The most distinctive residue at this site was a glutamate on a target loop, which the starting antibody held with both a salt bridge and a backbone hydrogen bond. The target was a Roadblock/LC7 domain-containing protein from Myxococcia, possibly just one domain of it, and the binder was an antibody Fv. All structures and binding effects here were predicted by computation, and none was measured in a lab.

Target sequence: MQIADVSASDRRNRRSDDLATALRFLLAAQRDRAGLTHLILADSEGMLIAWDGDAAECEELAAYAPFIARGEGYVLDSRRLAGVSVHTFKVRNDEELLLLLRGPGEADSLASTLLSSIEGVARILAR

Starting Fv: VH: QVQLLESGAELARPGASVKLSCKASGYTSTSRTRQWVRQRPGQGLEWIGAIYPYFGTIRYSQKFKGKATLTADTSSSTASMQLSSLASEDSAVYYCARFPPDRDYWGQGTSVTVSS VL: DIQMTQSPSSLSASLGGKVTITCKANQDISILLAWYQHKPGKGPRLLIYYLFKLGSGISSRFSGSGSGRDYSFSISNLEPEDAATYYCLQHSRSPRTFGGGTKLEIK

Predicted complex (target, then binder):
């Protein structure tokens, strides 16, 4: 039980792995529960952080997400964006993240799923 | 106003290592991702890699795996790139950057010169 | 890695004219492409993102088009300050990759 033996770099690596695992489980559960085809967590520049859905499609959707969040999803490839909802939210230290979901459903149902997922992400990051 | 301040010029011998730094300042940042690009004399731009330290996400161009190592310290808003086993081909200007959707931010560039 | 083949590698044009530069990807990049201007001694400058969207403060003399694997960038009403090297950048897939660049001279 020697806490002093664990370096700051080791603690950050272990915490990062735990976060990645928890986020994957959350997104998988939310995608399954809501019947989504994709659920994606990305940073404000479109770097894919965690996802559930087809991997190649998730990477592309993450690249679109910053533009969709800014209201620019109407550009030439707009048919790829059918059924997509994006929400920007902040977590600790003013980190801004994007949650993107894609799937069938009414706007209120998708908004409920977005809010539930954002709350879950925030809870995981508060650990 | 976002500013990216890079560390000063480096002069190194072949086989050595150098560590370049890039500090973000000047306002609130909504993303801590930092990306690295280099330009060799008379050559085009080459993307090296990117790091998002909050989640430990790191991506490298295949060419730079083993050459570049990206790290970051979120408490100081500083990203770093270590270049190892330097050769004359590594002499270049190295930029750090951020690529928000409608605007980019670039550091001033760090010159690395490798000579015997 | 996605390869971006940019052409021509250099060109010369007259003030007030129009030039067009192309980039071809070796796979579909789904319009996730940007165009940059780079002058010696300065950092690159974003001109066009997301195929044809103007970067902040960028003149409408710059434009982009294309789809799939084939993309074009144009500058109309050429001005002396347009002399620079221009690059495309794809960001559809990691790693992001630049085209080889096009050096534009104004005669």
């Amino acid at each position: 039980m020697q806490i002093a033996d664990v370096s700051a770099s080791d603690r950050r690596n272990r915490r990062s792995d735990d976060l990645a695992t928890a986020l994957r489980f959350l997104l998988a559960a939310q995608r399954d529960r809501a019947g989504l085809t994709h659920l994606i967590l990305a940073d404000s520049e479109g770097m894919l952080i965690a996802w559930d859905g087809d991997a190649a499609e998730c990477e592309e959707l993450a690249a679109y997400a910053p533009f969709i969040a800014r209201g620019e999803g109407y550009v030439l490839d707009s048919r790829r964006l059918a059924g997509v909802s994006v929400h920007t939210f902040k977590v600790r230290n003013d980190e801004e993240l994007l949650l993107l979901l894609r799937g069938p459903g009414e706007a209120d149902s998708l908004a409920s799923t977005l809010l539930s997922s954002i709350e879950g992400v925030a809870r995981i990051l508060a650990r | 106003q976002v500013q990216l301040l890079e560390s000063g010029a480096e002069l190194a011998r072949p086989g050595a290592s150098v560590k370049l730094s890039c500090k973000a300042s000047g306002y609130t940042s909504t993303s801590r991702t930092r990306q690295w690009v280099r330009q060799r004399p008379g050559q085009g731009l080459e993307w090296i890699g990117a790091i998002y330290p909050y989640f430990g996400t790191i991506r490298y161009s295949q060419k730079f795996k083993g050459k570049a190592t990206l790290t970051a310290d979120t408490s100081s808003s500083t990203a770093s790139m270590q270049l190892s086993s330097l050769a004359s081909e590594d002499s270049a200007v190295y930029y750090c950057a951020r690529f928000p959707p409608d605007r980019d931010y670039w550091g001033q560039g760090t010159s690395v010169t490798v000579s015997s | 890695d996605i390869q971006m083949t940019q052409s021509p590698s250099s060109l010369s044009a007259s003030l007030g004219g129009k030039v067009t530069i192309t980039c071809k990807a070796n796979q579909d990049i789904s319009i996730l492409l940007a165009w940059y201007q780079h002058k010696p001694g300065k950092g690159p400058r974003l001109l066009i993102y997301y195929l044809f969207k103007l970067g902040s403060g960028i003149s409408s003399r710059f434009s982009g088009s294309g789809s799939g694997r084939d993309y074009s960038f144009s500058i109309s009403n050429l001005e002396p300050e347009d002399a620079a090297t221009y690059y495309c950048l794809q960001h559809s897939r990691s790693p992001r990759t630049f085209g080889g660049g096009t050096k534009l001279e104004i005669k």

HC and LC mark the binder's heavy and light chains, each numbered sequentially rather than by an antibody scheme. The glutamate in question was target Glu45.

The first trial was LC p.Leu32Phe in CDR-L1, where the leucine rested against Ala63 and Tyr64 on a target helix. The result was a far poorer predicted binder. No reliable pose emerged, so the cause was uncertain, though a rigid ring may have been too bulky that close to the helix.

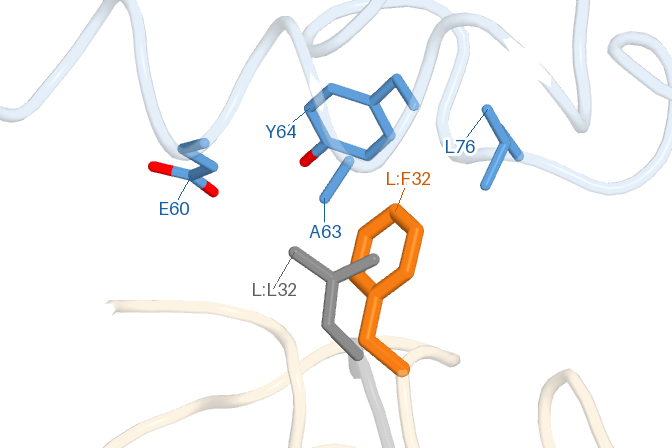
LC p.Leu32Phe near target Ala63 and Tyr64, with the old side chain gray, the new one orange and target residues blue. Here and below, any dashes link polar atoms that lie close in one sampled model; the text follows the consensus of the predictions, so the two can differ.

HC p.Pro100Asp replaced a CDR-H3 proline that only grazed target Glu45. It was predicted to be tolerated. The aspartate put a like charge near Glu45, and HC Asp102 lost its salt bridge to target Arg70. New contacts, including a salt bridge from LC Lys53 to target Glu72, may have compensated. With no net gain, the proline stayed.

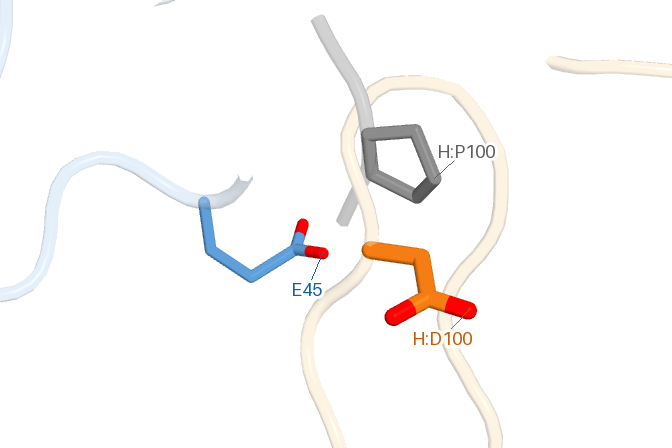
HC p.Pro100Asp beside target Glu45.

LC p.Leu32Tyr returned to the leucine lying on target Ala63 and Tyr64. This design was expected to be a much weaker binder, and its pose could not be trusted. Adding a hydroxyl did not rescue the ring, consistent with a shortage of room.

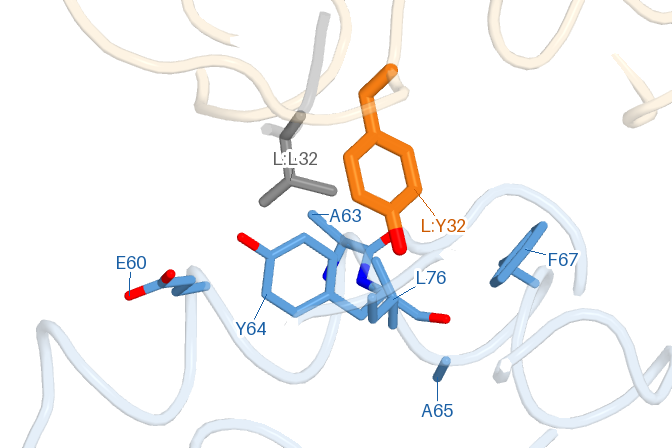
LC p.Leu32Tyr near target Ala63, Tyr64 and Phe67.

In CDR-H1, HC p.Thr30Asn changed a threonine that leaned on target Glu96. Predicted binding was essentially unchanged. The asparagine found no consistent partner, suggesting that the original contact had contributed little, and the swap was not kept.

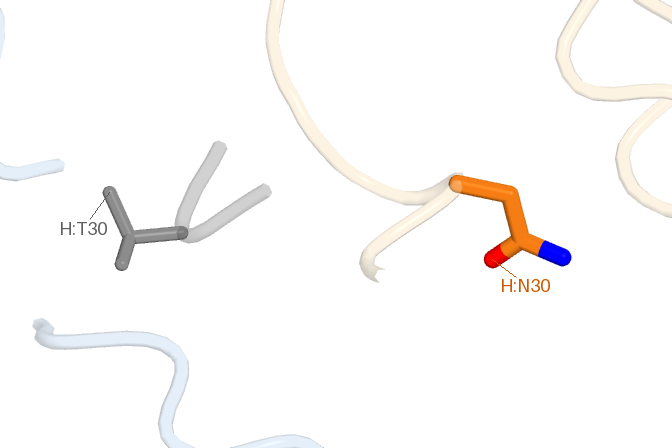
HC p.Thr30Asn, with the old binder overlaid on the new pose and no target residue near enough to draw.

HC p.Pro100Met put a long, flexible side chain where proline had brushed target Glu45. The swap was predicted to be neutral and was left behind. Methionine did pack against Glu45, but the hydrogen bond from HC Thr33 to target Asp43 and the HC Asp102 salt bridge disappeared, perhaps cancelling any benefit.

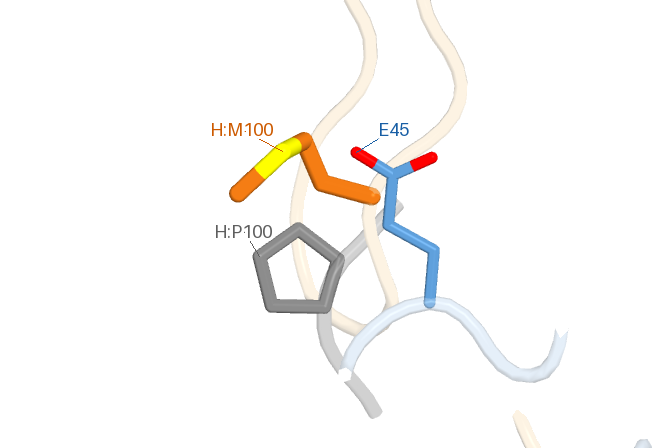
HC p.Pro100Met beside target Glu45.

One position earlier, HC p.Phe99Arg altered the residue whose backbone hydrogen-bonded to target Glu45. It was predicted to be damaging. Despite its complementary charge, the arginine hardly reached Glu45, and the backbone bond was gone. A second positive charge beside HC Arg98, which already paired with that glutamate, may have unsettled the loop.

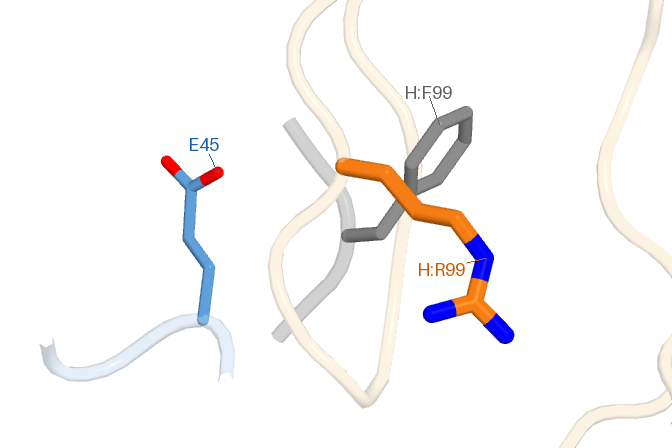
HC p.Phe99Arg beside target Glu45.

LC p.Leu32Asp placed a small acid at the contact with target Ala63 and Tyr64. The variant was a far poorer predicted binder, with no dependable pose to inspect. Bulk could not explain this one. Together with the aromatic swaps, it suggested that the spot needed both leucine's shape and its nonpolar character.

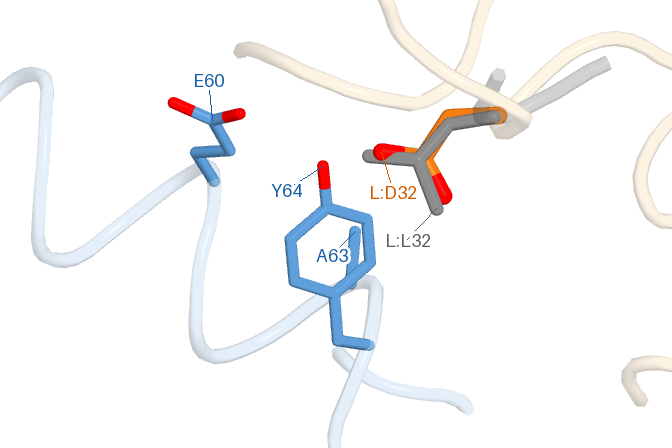
LC p.Leu32Asp near target Glu60, Ala63 and Tyr64.

LC p.Phe52Trp enlarged a CDR-L2 ring that sat on target Val75. The larger ring was predicted to be tolerated but offered no advantage, so it was dropped. Tryptophan gave up Val75 and only skimmed target Glu72, which suggested a forgiving position at the edge of the interface.

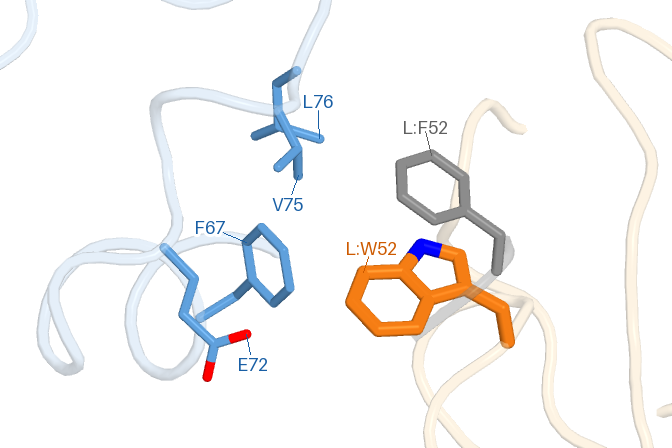
LC p.Phe52Trp near target Glu72 and Val75.

HC p.Pro100Tyr tried an aromatic in place of the proline's faint contact with target Glu45. The design was expected to bind about as well as the start. Tyrosine made only glancing contact with target Ser44 and Glu45. Acidic, aliphatic and aromatic replacements had all made little difference, so this side chain probably carried little of the interface.

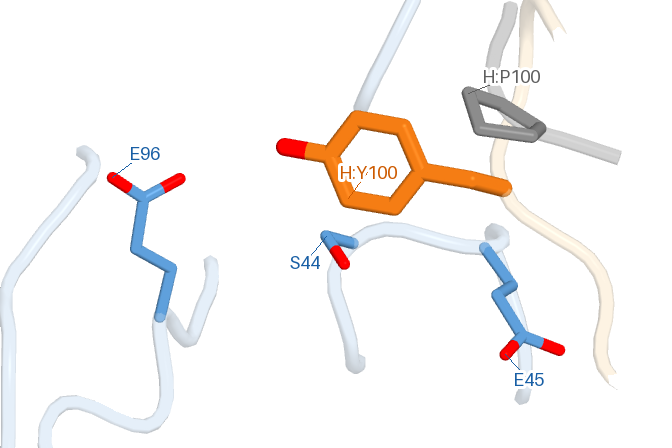
HC p.Pro100Tyr near target Ser44 and Glu45.

In CDR-L3, LC p.Arg93His replaced an arginine in light contact with target Ala56, Glu59 and Glu60. This gave a poorer predicted binder. Histidine made no lasting contact, and neighboring LC Ser94 lost its backbone hydrogen bond to Glu59. A shorter, mostly neutral side chain was probably a poor match for this acidic stretch of helix.

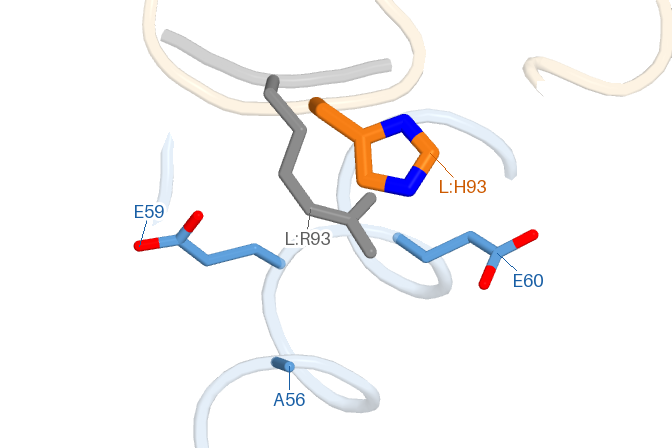
LC p.Arg93His near target Ala56, Glu59 and Glu60.

HC p.Arg32Tyr changed a CDR-H1 arginine that formed a salt bridge with target Glu95 and a hydrogen bond to the backbone of target Asn93. A weaker binder was expected from this swap. Tyrosine kept only a faint touch on Glu95. The likely cost was losing a flexible, positive side chain beside an acidic patch, which small gains in CDR-H2 did not repay. The starting Fv remained the best design so far.

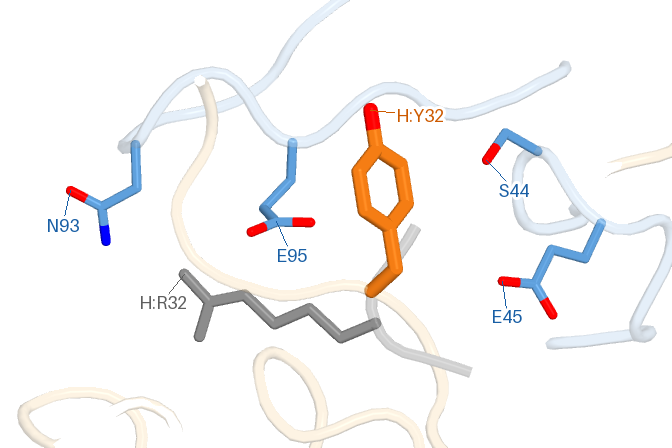
HC p.Arg32Tyr near target Asn93 and Glu95.

LC p.Ser30Asp changed a CDR-L1 serine that hydrogen-bonded to target Glu60 and, through its own backbone, to target Tyr64. The swap was predicted to be advantageous. Aspartate let go of Glu60, formed a salt bridge with target Arg80, and both packed against and hydrogen-bonded to Tyr64. Pairing with a previously unused positive charge was the likeliest reason, and this became the best design so far.

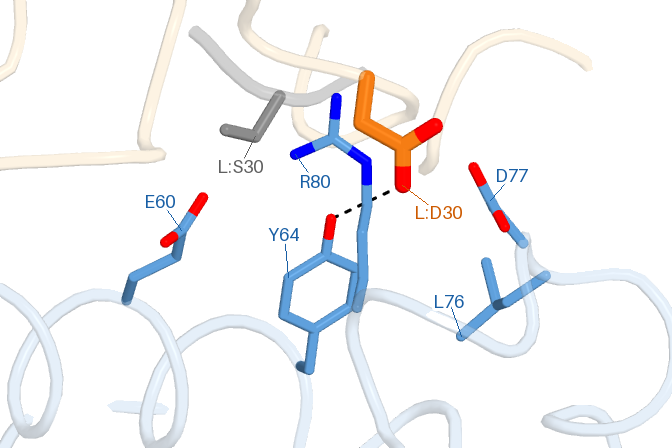
LC p.Ser30Asp among target Glu60, Tyr64 and Arg80.

On that background, HC p.Phe55Leu trimmed a CDR-H2 ring that lay against target Leu23, Ile49 and Leu125. The result was a better predicted binder. Leucine kept Leu125 and traded the other two for target Leu19. Nearby, HC Tyr52 gained a hydrogen bond to target Arg92, while HC Tyr54 gained bonds to target Ser16 and the backbone of target Arg127. The smaller hydrophobe may have let the whole loop seat more favorably, and it was carried forward with LC Asp30.

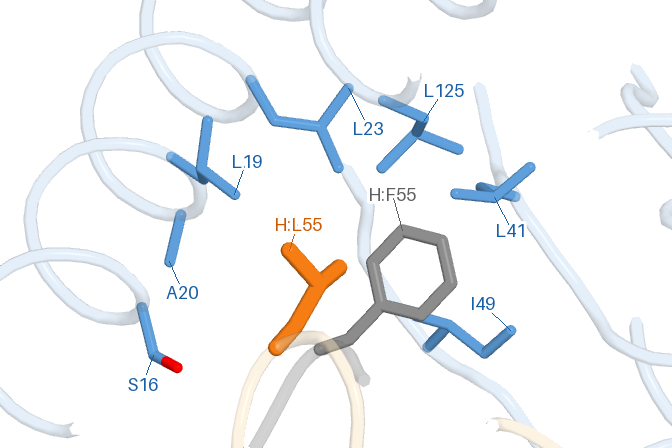
HC p.Phe55Leu among target Leu19, Leu23, Ile49 and Leu125.

Next came HC p.Arg32Lys. In the best design so far, this arginine lay on target Glu95 and hydrogen-bonded to the backbone of target Asp94. Lysine was predicted to be tolerated, with no gain to justify keeping it. It bonded to target Ser44 instead. Set beside the tyrosine result, this suggested that a flexible positive side chain mattered more than its exact partner.

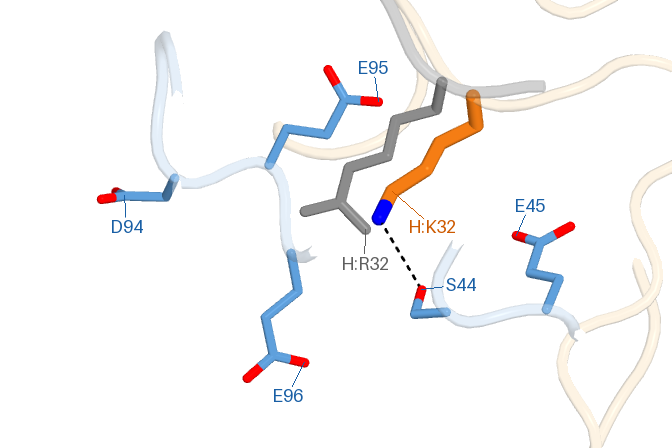
HC p.Arg32Lys near target Ser44, Asp94 and Glu95.

HC p.Phe99Met revisited the residue with the backbone hydrogen bond to target Glu45. Expected binding stayed level, and phenylalanine was retained. Methionine preserved the bond, which arginine had lost. The ring itself therefore seemed dispensable, provided that its replacement left the backbone in place.

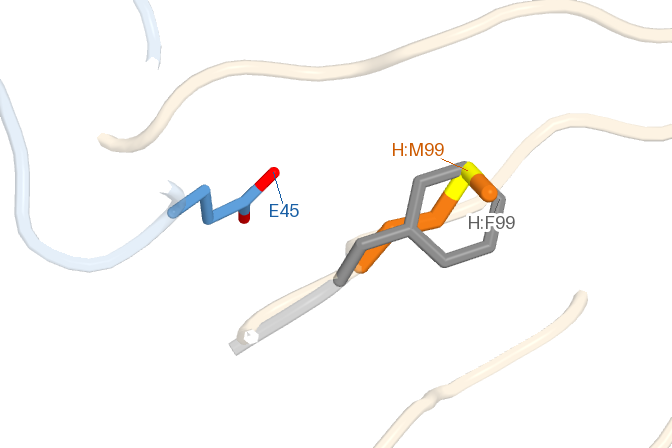
HC p.Phe99Met beside target Glu45.

LC p.Ile31Leu reshaped a CDR-L1 side chain nestled against target Tyr64, Phe67 and Leu76. The variant was neither a better nor a poorer predicted binder, so isoleucine stayed. Leucine held on to Phe67 and Leu76 and exchanged Tyr64 for target Val75, apparently an even trade on a broad hydrophobic surface.

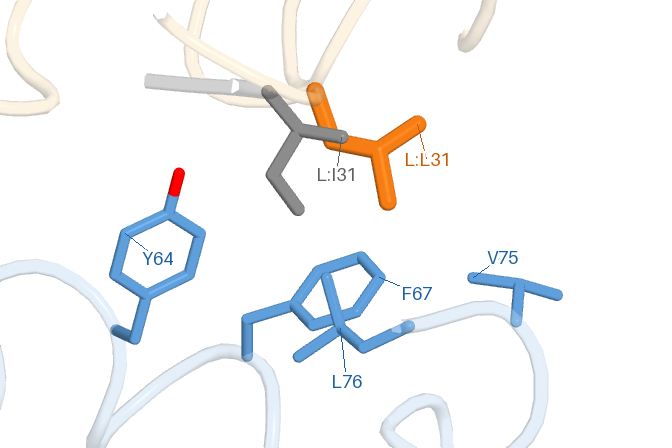
LC p.Ile31Leu among target Tyr64, Phe67, Val75 and Leu76.

LC p.Arg93Lys replaced the CDR-L3 arginine, which by then rested on target Ala56. This design was expected to be a stronger binder, and the swap was kept. Lysine lay against target Glu60, while LC Asp30 gained packing on target Leu76 and a hydrogen bond to the backbone of target Asp77. No salt bridge to Glu60 appeared, so the contacts explained the gain only partly. Unlike histidine, lysine retained reach and charge, and its slimmer tip may have fitted better than arginine's.

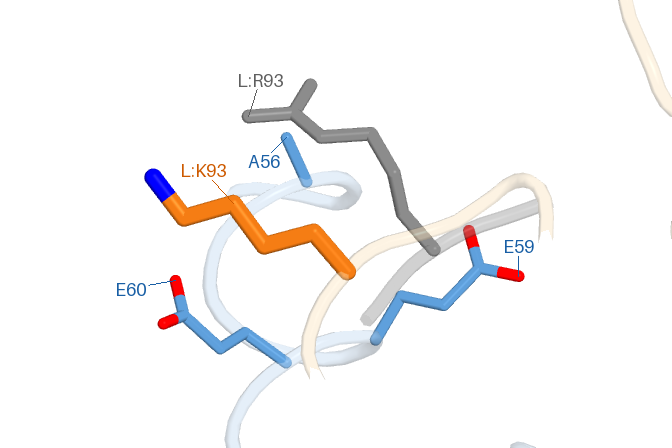
LC p.Arg93Lys near target Ala56, Glu59 and Glu60.

The best design overall combined LC p.Ser30Asp, HC p.Phe55Leu and LC p.Arg93Lys. It was a far better predicted binder than the start, with a confidently modelled interface.

Final Fv: VH: QVQLLESGAELARPGASVKLSCKASGYTSTSRTRQWVRQRPGQGLEWIGAIYPYLGTIRYSQKFKGKATLTADTSSSTASMQLSSLASEDSAVYYCARFPPDRDYWGQGTSVTVSS VL: DIQMTQSPSSLSASLGGKVTITCKANQDIDILLAWYQHKPGKGPRLLIYYLFKLGSGISSRFSGSGSGRDYSFSISNLEPEDAATYYCLQHSKSPRTFGGGTKLEIK

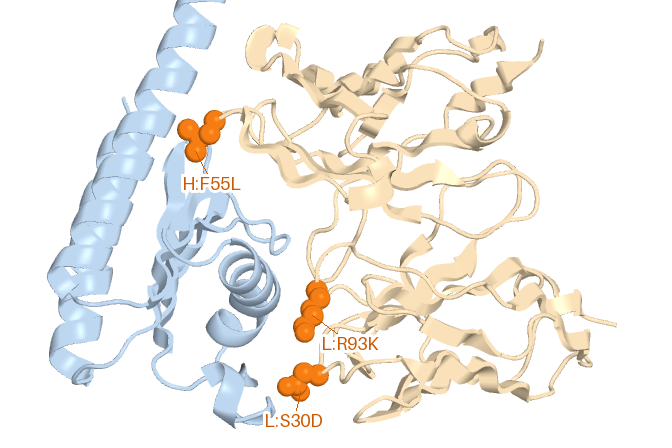
The final complex, with the target pale blue, the binder pale orange and the side chains that differ from the start as orange spheres.

On the LC side, the predictions favored leucine at position 32 against target Ala63 and Tyr64, and either isoleucine or leucine at 31 against target Phe67 and Leu76. Flanking that hydrophobic core, they favored aspartate at LC 30 for target Arg80 and lysine at LC 93 beside target Glu60.

On the HC side, they favored leucine over phenylalanine at 55 for target Leu19 and Leu125, arginine or lysine at 32 near the target's acidic loops, and a nonpolar residue at 99 that preserved the backbone bond to target Glu45. HC Arg98 also held Glu45, and HC Tyr52 and Tyr54 engaged the region around target Arg92, although no swap tested those residues. HC 30, HC 100 and LC 52 accepted the changes tried without predicted benefit.

The predictions argued most strongly against an aromatic ring or an acid at LC 32. They also disfavored tyrosine at HC 32, histidine at LC 93 and arginine at HC 99, where an opposite charge near the target's glutamate did not make up for a lost backbone bond.